Biochemist: The target is a flavin reductase family protein: MSGALTPRVLRHAFGMFPSGVTAVCALIDDVPVGIAASSFVSVSIEPPLVSVCVAKTSTTWPVLRRAKQLGISVLSAEHGFVARALSSKTGNRFDCVSWESTTAGAVLVHGSALWLECNIQQEVDAGDHVIVVLTITSITSYPDIAPMVFHSSKFRKLEA

The starting antibody Fv, numbered sequentially along its heavy (HC) and light (LC) chains, is: VH: EVQLVQSGAEVKKPGASVKVSCKASGYTFTSHFMHWVRQAPGQGLEWIGGIIARDGKAFYRRKFQGRVTMTADTSTSTVYMELSSLRSEDTAVYYCARRGNTSFGWAYWGQGTLVTVSS VL: DVQVTQSPSSLSASVGDRVTITCRSSESIEYELGGSSLSWYLHKPGKAPQLLIYEIDDRASGVPDRFSGSGSGTDFTLTISSLQPEDFATYYCQQEYFGKYTFGQGTKVEIK

Computed backbone of the complex, before any changes:
């Protein structure tokens, strides 16, 4: 038996599924706060729902979840530094990130392939993670922007 | 074929400004970032900053903050880098650079623009 | 800022030699998502830099397989398995961390 479903084995197996990378961001006390997530999934068309999975150990999510509106940015192939910065526990995560905010406090990353303005609809307990279900309230798409792909623990690009 | 063609060499006096252009062709200009790098004589490569071509939003290395302005003109597919308050230490070859089609490293470079700052 | 330091600053070698250049960052540049952003460039006088390796060990398009990269954490290596006449140049490593890019000071590879 390859037997043990260890974290290393599971992360390797999960990495075989190619995904995008999103930045989930908002202003908290006028300061941008955000996380990077490769777990973004469309959920429903009517009502318009998406989801992301957040680890229960996240020190950022308890702060970020206080926001009235969240911005979700589908990161471009140029955004490796954004994806990396927002997954780090140290440093000024937004120092070299170009972004803007909505009046309700969502933060959106410039140069992204897609912007979603969202509200949290529910949080579903799921083992060591929480599934965050969000309602989409506004969409801006940039179809000429190549998205980032995450696969096998590497950033990849779609072949044109 | 991706090409980045820069403006010609410049000679400037201390205190002046210089504006270097980088005209892009062979790809969708608005789908990529552009970076600027320089090399002073006898020195290594130094990153200056970058710009999001679609939005015109720029981000700069801290040491150049306040002296550099980057802009993009989507109608001509051209990026500009302007450096003000020039000093002799700003004498360098300036390059624009773009990420490769399949790489996250910078595979496409302009031919370089020599900027000489002398009295 | 994360600094990267190359070793050696210069070396002399003959065609056919195996050449190893190291790049050390002042702190770890590994991320939980996406590893490390470390690249290698070749630069000849009067020409633009040429990308050789990106993301530690991925060869850029058209780069011969005699070039390889490796490393993790703070320590990274470019290896040229059999040096060719066109490989005499200055080599730079480049890192990205928190949206900031830093090049090493360069390693000049000269003909012996």
């Amino acid at each position: 038996m390859s037997g043990a479903l260890t974290p290393r084995v599971l992360r390797h197996a999960f990495g075989m599924f190619p995904s995008g990378v999103t930045a989930v961001c908002a202003l908290i006390d006028d300061v941008p706060v955000g996380i990077a997530a490769s777990s973004f999934v469309s959920v429903s068309i009517e009502p318009p729902l998406v989801s992301v999975c957040v680890a229960k150990t996240s020190t950022t999510w308890p702060v970020l979840r206080r926001a009235k509106q969240l911005g979700i940015s589908v990161l471009s192939a140029e955004h490796g530094f954004v994806a990396r910065a927002l997954s780090s526990k140290t440093g000024n995560r937004f120092d070299c990130v170009s972004w803007e905010s909505t009046t309700a406090g969502a933060v959106l990353v410039h140069g992204s392939a897609l912007w979603l303005e969202c509200n949290i609809q529910q949080e579903v307990d799921a083992g060591d993670h929480v599934i965050v279900v969000l309602t989409i309230t506004s969409i801006t798409s940039y179809p000429d922007i190549a998205p980032m792909v995450f696969h096998s623990s590497k950033f990849r690009k779609l072949e044109a | 074929e991706v090409q980045l063609v820069q403006s010609g060499a410049e000679v400037k006096k201390p205190g002046a400004s210089v504006k270097v252009s980088c005209k892009a062709s062979g790809y969708t200009f608005t789908s990529h970032f552009m970076h600027w790098v320089r090399q002073a004589p006898g020195q290594g490569l130094e990153w200056i900053g970058g710009i999001i071509a679609r939005d015109g939003k720029a981000f700069y290395r801290r040491k150049f903050q306040g002296r550099v302005t980057m802009t993009a003109d989507t109608s001509t597919s051209t990026v500009y880098m302007e450096l003000s308050s020039l000093r002799s230490e700003d004498t360098a070859v300036y390059y624009c650079a773009r990420r490769g089609n399949t790489s996250f490293g910078w595979a496409y470079w302009g031919q370089g623009t020599l900027v000489t700052v002398s009295s | 800022d994360v600094q990267v330091t190359q070793s050696p600053s210069s070396l002399s070698a003959s065609v056919g030699d195996r050449v190893t250049i190291t790049c050390r960052s002042s702190e770890s540049i590994e991320y939980e998502l996406g590893g490390s952003s470390l690249s290698w460039y070749l630069h000849k006088p009067g020409k633009a830099p040429q990308l050789l390796i990106y993301e530690i060990d991925d060869r850029a398009s058209g780069v011969p397989d005699r070039f390889s990269g490796s490393g993790s954490g703070t320590d990274f290596t470019l290896t040229i398995s059999s040096l060719q006449p066109e490989d005499f140049a200055t080599y730079y490593c480049q890192q990205e961390y928190f949206g900031k890019y830093t090049f090493g000071q360069g390693t000049k590879v000269e003909i012996k």

All structures and outcomes here are computed predictions, with nothing measured in a lab.

What does LC Gly35→Ser do?

Structural biologist: It ranks higher and becomes the parent sequence. This CDR-L1 position only grazes target Arg84 either way. Nearby, LC Glu32 gains a backbone hydrogen bond with target Ser87 and LC Leu33 meets target Ala36, while LC Gly34 loses its bond to target Arg84. Serine may therefore act by adjusting the loop's shape.

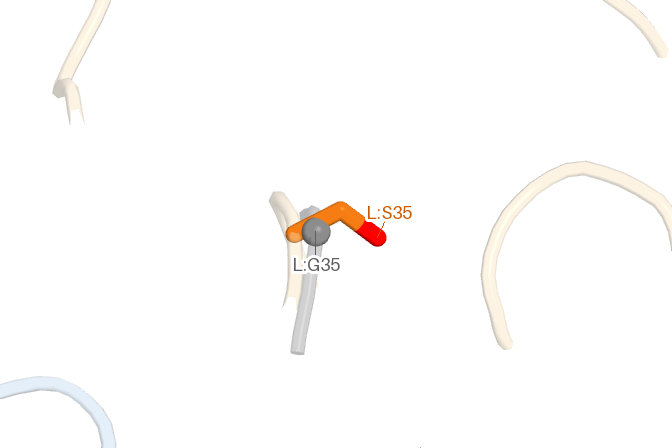
LC Gly35→Ser, with old in gray and new in orange; target residues, blue in close-ups, are too distant to appear. Here and below, any dashes link polar atoms that lie close in one sampled model; a bond that most other predictions lack is treated as absent in the text.

Biochemist: And HC Arg54→Trp, in CDR-H2?

Structural biologist: That mutant ranks far lower, so arginine stays. Arginine rests against target Tyr142, whereas tryptophan leaves no reliable pose to interpret. Perhaps a rigid, bulky ring cannot replace a flexible, charged chain here.

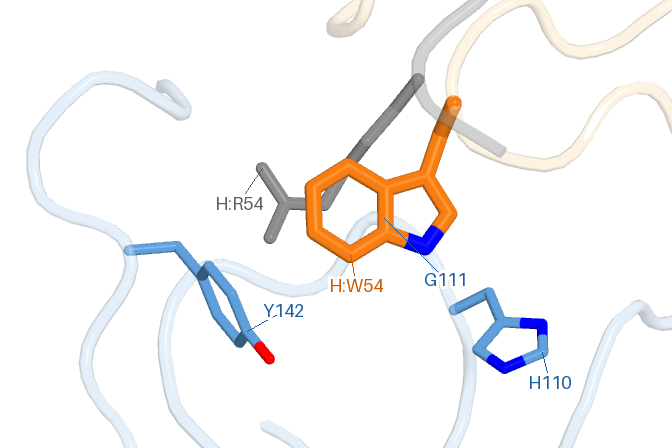
HC Arg54→Trp, with target His110, Gly111 and Tyr142.

Biochemist: What about LC Phe98→Leu, in CDR-L3?

Structural biologist: The rank hardly moves, and the parent sequence stands. Phenylalanine touches target Ala85, Ser88 and Arg93, and the smaller leucine keeps only Ala85. The ring's extra reach seems dispensable.

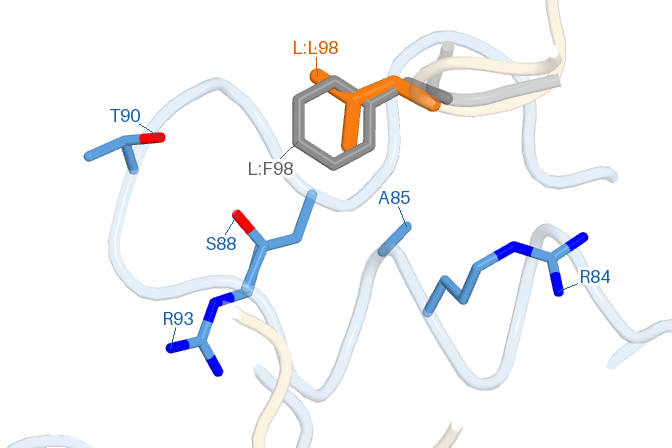
LC Phe98→Leu, with target Arg84, Ala85, Ser88, Thr90 and Arg93.

Biochemist: How does HC Arg99→Leu fare, in CDR-H3?

Structural biologist: Leucine ranks higher and is carried forward. It gives up arginine's salt bridge to target Glu78 but still lies against that residue. Hydrogen bonds also appear from HC Ser31 to the target Asp144 backbone, and from the HC Ser103 backbone to target Lys157. A compact, neutral side chain may let the heavy chain settle better, outweighing the lost charge pair.

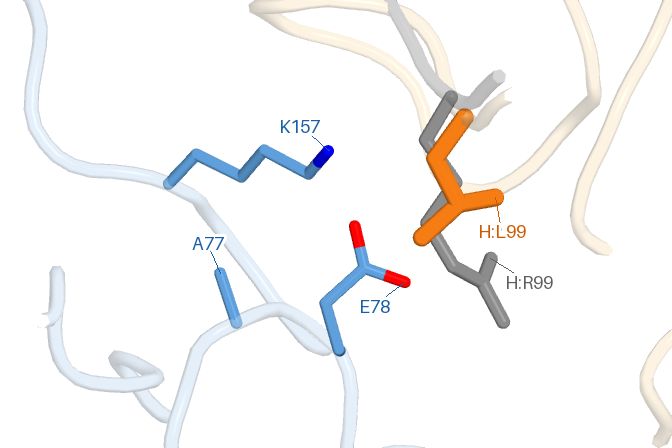
HC Arg99→Leu, with target Ala77, Glu78 and Lys157.

Biochemist: What happens with LC Ser37→Gly?

Structural biologist: This mutant ranks higher, making it the new parent sequence. Both residues merely brush target Arg84, so any advantage is probably indirect, perhaps through glycine's backbone freedom in CDR-L1. Elsewhere, HC Phe33 gains a backbone hydrogen bond to target Glu78, HC Phe104 reaches target Gly80, and LC Glu55 bonds to the target Phe155 backbone.

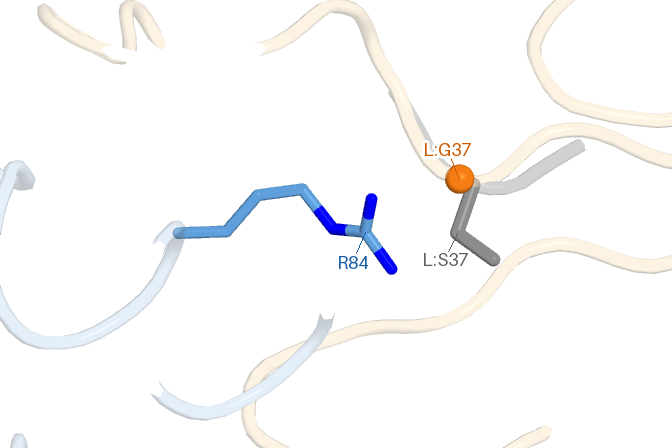
LC Ser37→Gly, with target Arg84.

Biochemist: And LC Leu33→Phe, in the same loop?

Structural biologist: It ranks about level and is not adopted. Leucine contacts target Ala36, Ala37, Ser87 and Phe150, and the ring adds target Val21, Ser38 and Phe155. However, the backbone bond between LC Glu32 and target Ser87 disappears, along with some packing elsewhere. Those losses may offset the fuller coverage of this largely nonpolar patch.

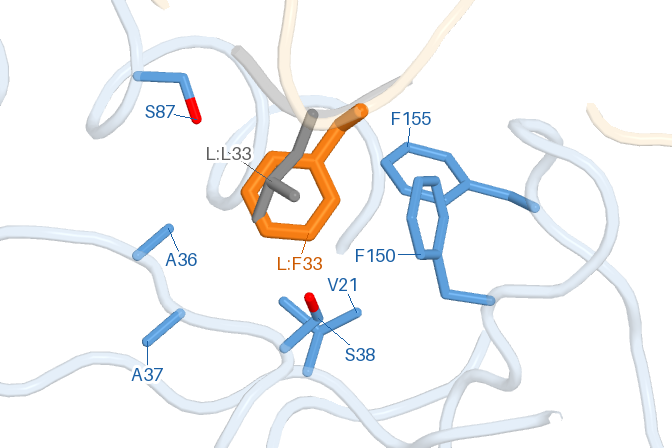
LC Leu33→Phe, with target Val21, Ala36, Ala37, Ser38, Ser87, Phe150 and Phe155.

Biochemist: What does HC Ser103→Pro do?

Structural biologist: Proline ranks lower, so serine remains. Serine's backbone hydrogen bond to target Lys157 gives way to packing against target Phe155, Arg156 and Lys157. Next door, HC Phe104 loses target Met148, Arg156 and Lys157, though it gains Arg84. Proline lacks an amide hydrogen and restricts the backbone, which plausibly shifts CDR-H3 unfavorably.

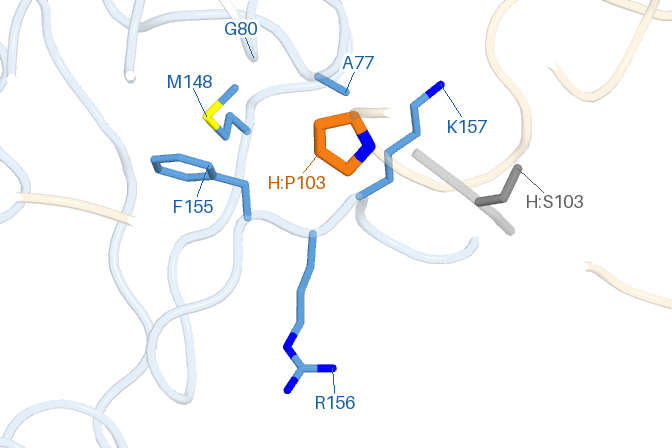
HC Ser103→Pro, with the old binder overlaid on the new pose, near target Met148, Phe155, Arg156 and Lys157.

Biochemist: What about the reversal, LC Ser35→Gly?

Structural biologist: There is little change in rank, and serine is kept. Its faint contacts with target Arg84, Ser153 and Lys154 are replaced by a backbone hydrogen bond to Arg84. Serine's earlier advantage apparently depends on the surrounding sequence, which now includes LC Gly37.

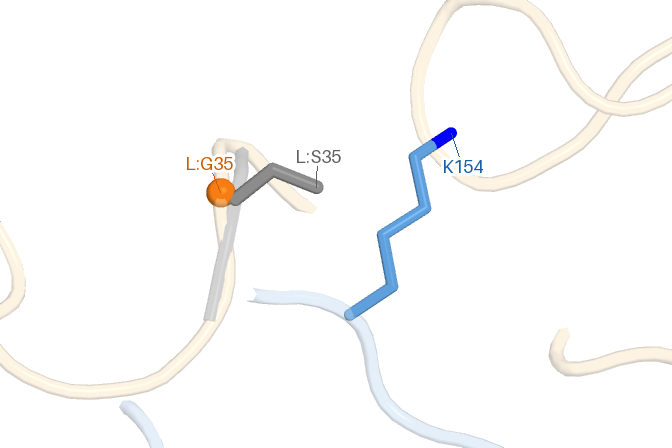
LC Ser35→Gly, with target Lys154.

Biochemist: How do LC Leu33→Phe and LC Leu38→Val fare together?

Structural biologist: The pair ranks higher, and both enter the parent sequence. Phenylalanine keeps leucine's packing partners and adds target Val21 and Ser38, while neither residue at LC position 38 makes lasting target contact. Backbone hydrogen bonds form from LC Glu30 to target Lys89 and from LC Ser35 to target Arg84. Since phenylalanine alone is neutral, valine may help CDR-L1 accommodate the ring, but no mutant shows valine's effect by itself.

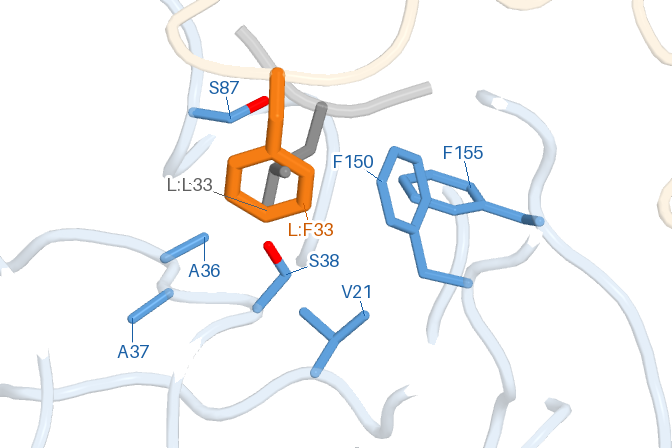
LC Leu33→Phe, with target Val21, Ala36, Ala37, Ser38, Ser87, Phe150 and Phe155.

Biochemist: And LC Asp58→Trp, in CDR-L2?

Structural biologist: It roughly ties with the parent sequence, which keeps aspartate. Salt bridges to target Lys154 and Arg156 become packing against the same residues, and LC Glu55 loses its bond to the target Phe155 backbone. Long basic side chains can partner either an acid or an aromatic ring, and here the trade looks even.

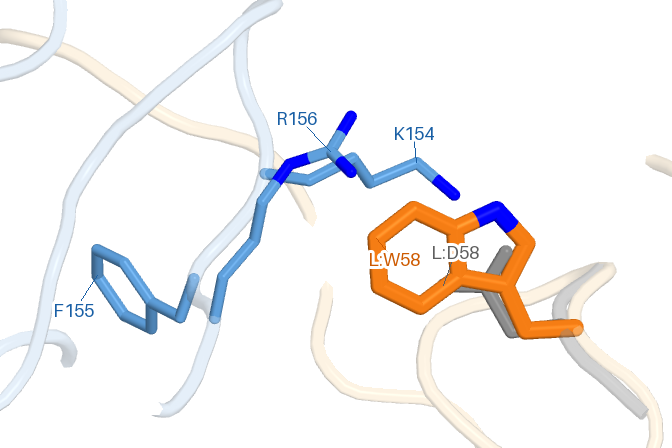
LC Asp58→Trp, with target Lys154, Phe155 and Arg156.

Biochemist: What comes of combining LC Ser36→Pro with LC Phe98→Leu?

Structural biologist: The rank is much the same, so neither is retained. Proline, like serine, only skims target Arg84. Leucine keeps phenylalanine's contact with target Gly91 but loses Thr90, while LC Glu32 gains a salt bridge to target Lys89. Both mutations seem tolerated, though their effects could also cancel.

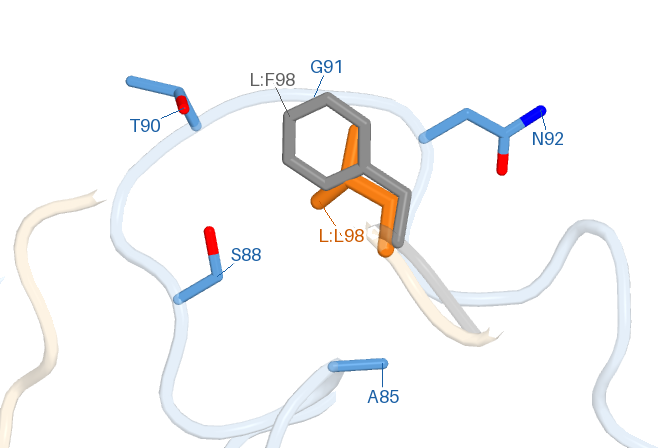
LC Phe98→Leu, with target Ala85, Ser88, Thr90, Gly91 and Asn92.

Biochemist: How about LC Glu30→Thr, in CDR-L1?

Structural biologist: Threonine ranks about equally, and glutamate stays. Glutamate lies against target Lys89 and shares a backbone hydrogen bond with it, whereas threonine only grazes target Ser87, Ser88 and Lys89. The contacts don't explain why that loss costs so little.

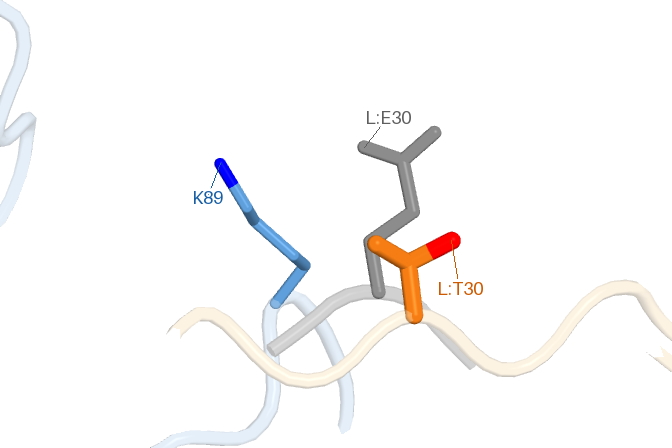
LC Glu30→Thr, with target Lys89.

Biochemist: What does LC Glu96→Val do, in CDR-L3?

Structural biologist: It leaves the rank essentially unchanged and is set aside. Valine preserves the contact with target Phe81 but loses the packing and salt bridge with target Arg84. CDR-H3 contacts shift too, with HC Phe104 now meeting that arginine, which may compensate.

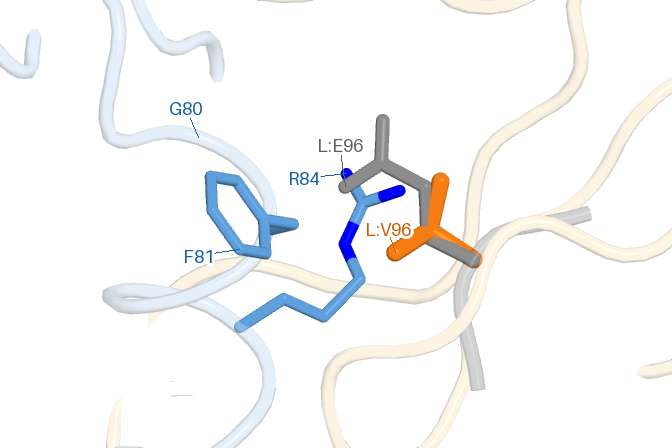
LC Glu96→Val, with target Gly80, Phe81 and Arg84.

Biochemist: And HC Ser31→His, in CDR-H1?

Structural biologist: This mutant ranks alongside the parent sequence, so serine stays. A hydrogen bond to the target Asp144 backbone becomes packing against that residue, and LC Glu32 gains a salt bridge to target Arg93. Either arrangement appears acceptable.

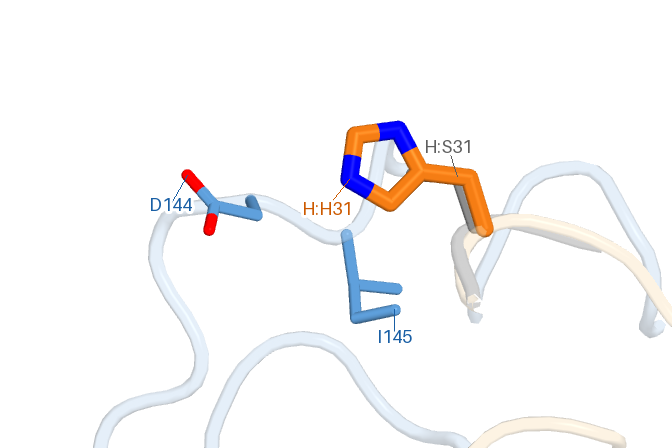
HC Ser31→His, with target Asp144 and Ile145.

Biochemist: Which sequence ranks highest overall?

Structural biologist: The one carrying HC Arg99→Leu with LC Leu33→Phe, Gly35→Ser, Ser37→Gly and Leu38→Val. It ranks far higher than the start and has a confidently predicted interface: VH: EVQLVQSGAEVKKPGASVKVSCKASGYTFTSHFMHWVRQAPGQGLEWIGGIIARDGKAFYRRKFQGRVTMTADTSTSTVYMELSSLRSEDTAVYYCARLGNTSFGWAYWGQGTLVTVSS VL: DVQVTQSPSSLSASVGDRVTITCRSSESIEYEFGSSGVSWYLHKPGKAPQLLIYEIDDRASGVPDRFSGSGSGTDFTLTISSLQPEDFATYYCQQEYFGKYTFGQGTKVEIK

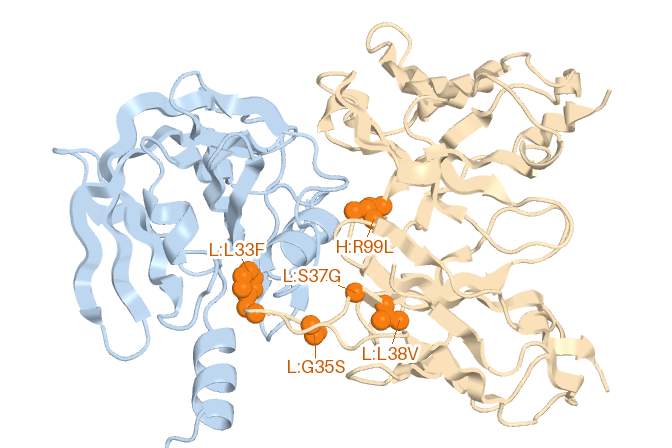
The final complex, with the target pale blue, the binder pale orange and side chains that differ from the start as orange spheres.

Biochemist: So what does this target want from a binder?

Structural biologist: The predictions favor nonpolar packing supported by backbone hydrogen bonds. LC Phe33, accompanied by LC Val38, covers the patch around target Val21 and Phe150. HC Phe33 meets target Glu78 and Phe81, and HC Phe104 lies against target Met148 and Phe155. Leucine is preferred over arginine at HC position 99, and glycine over serine at LC position 37.

In the modelled complex, acidic LC residues 55, 57, 58 and 96 face target Arg84, Lys154 and Arg156, although positions 58 and 96 each tolerate an uncharged replacement. LC positions 30 and 98 and HC position 31 also allow some variation. The predictions favor keeping arginine at HC position 54 and a backbone free to hydrogen bond at HC position 103, avoiding tryptophan at the former and proline at the latter.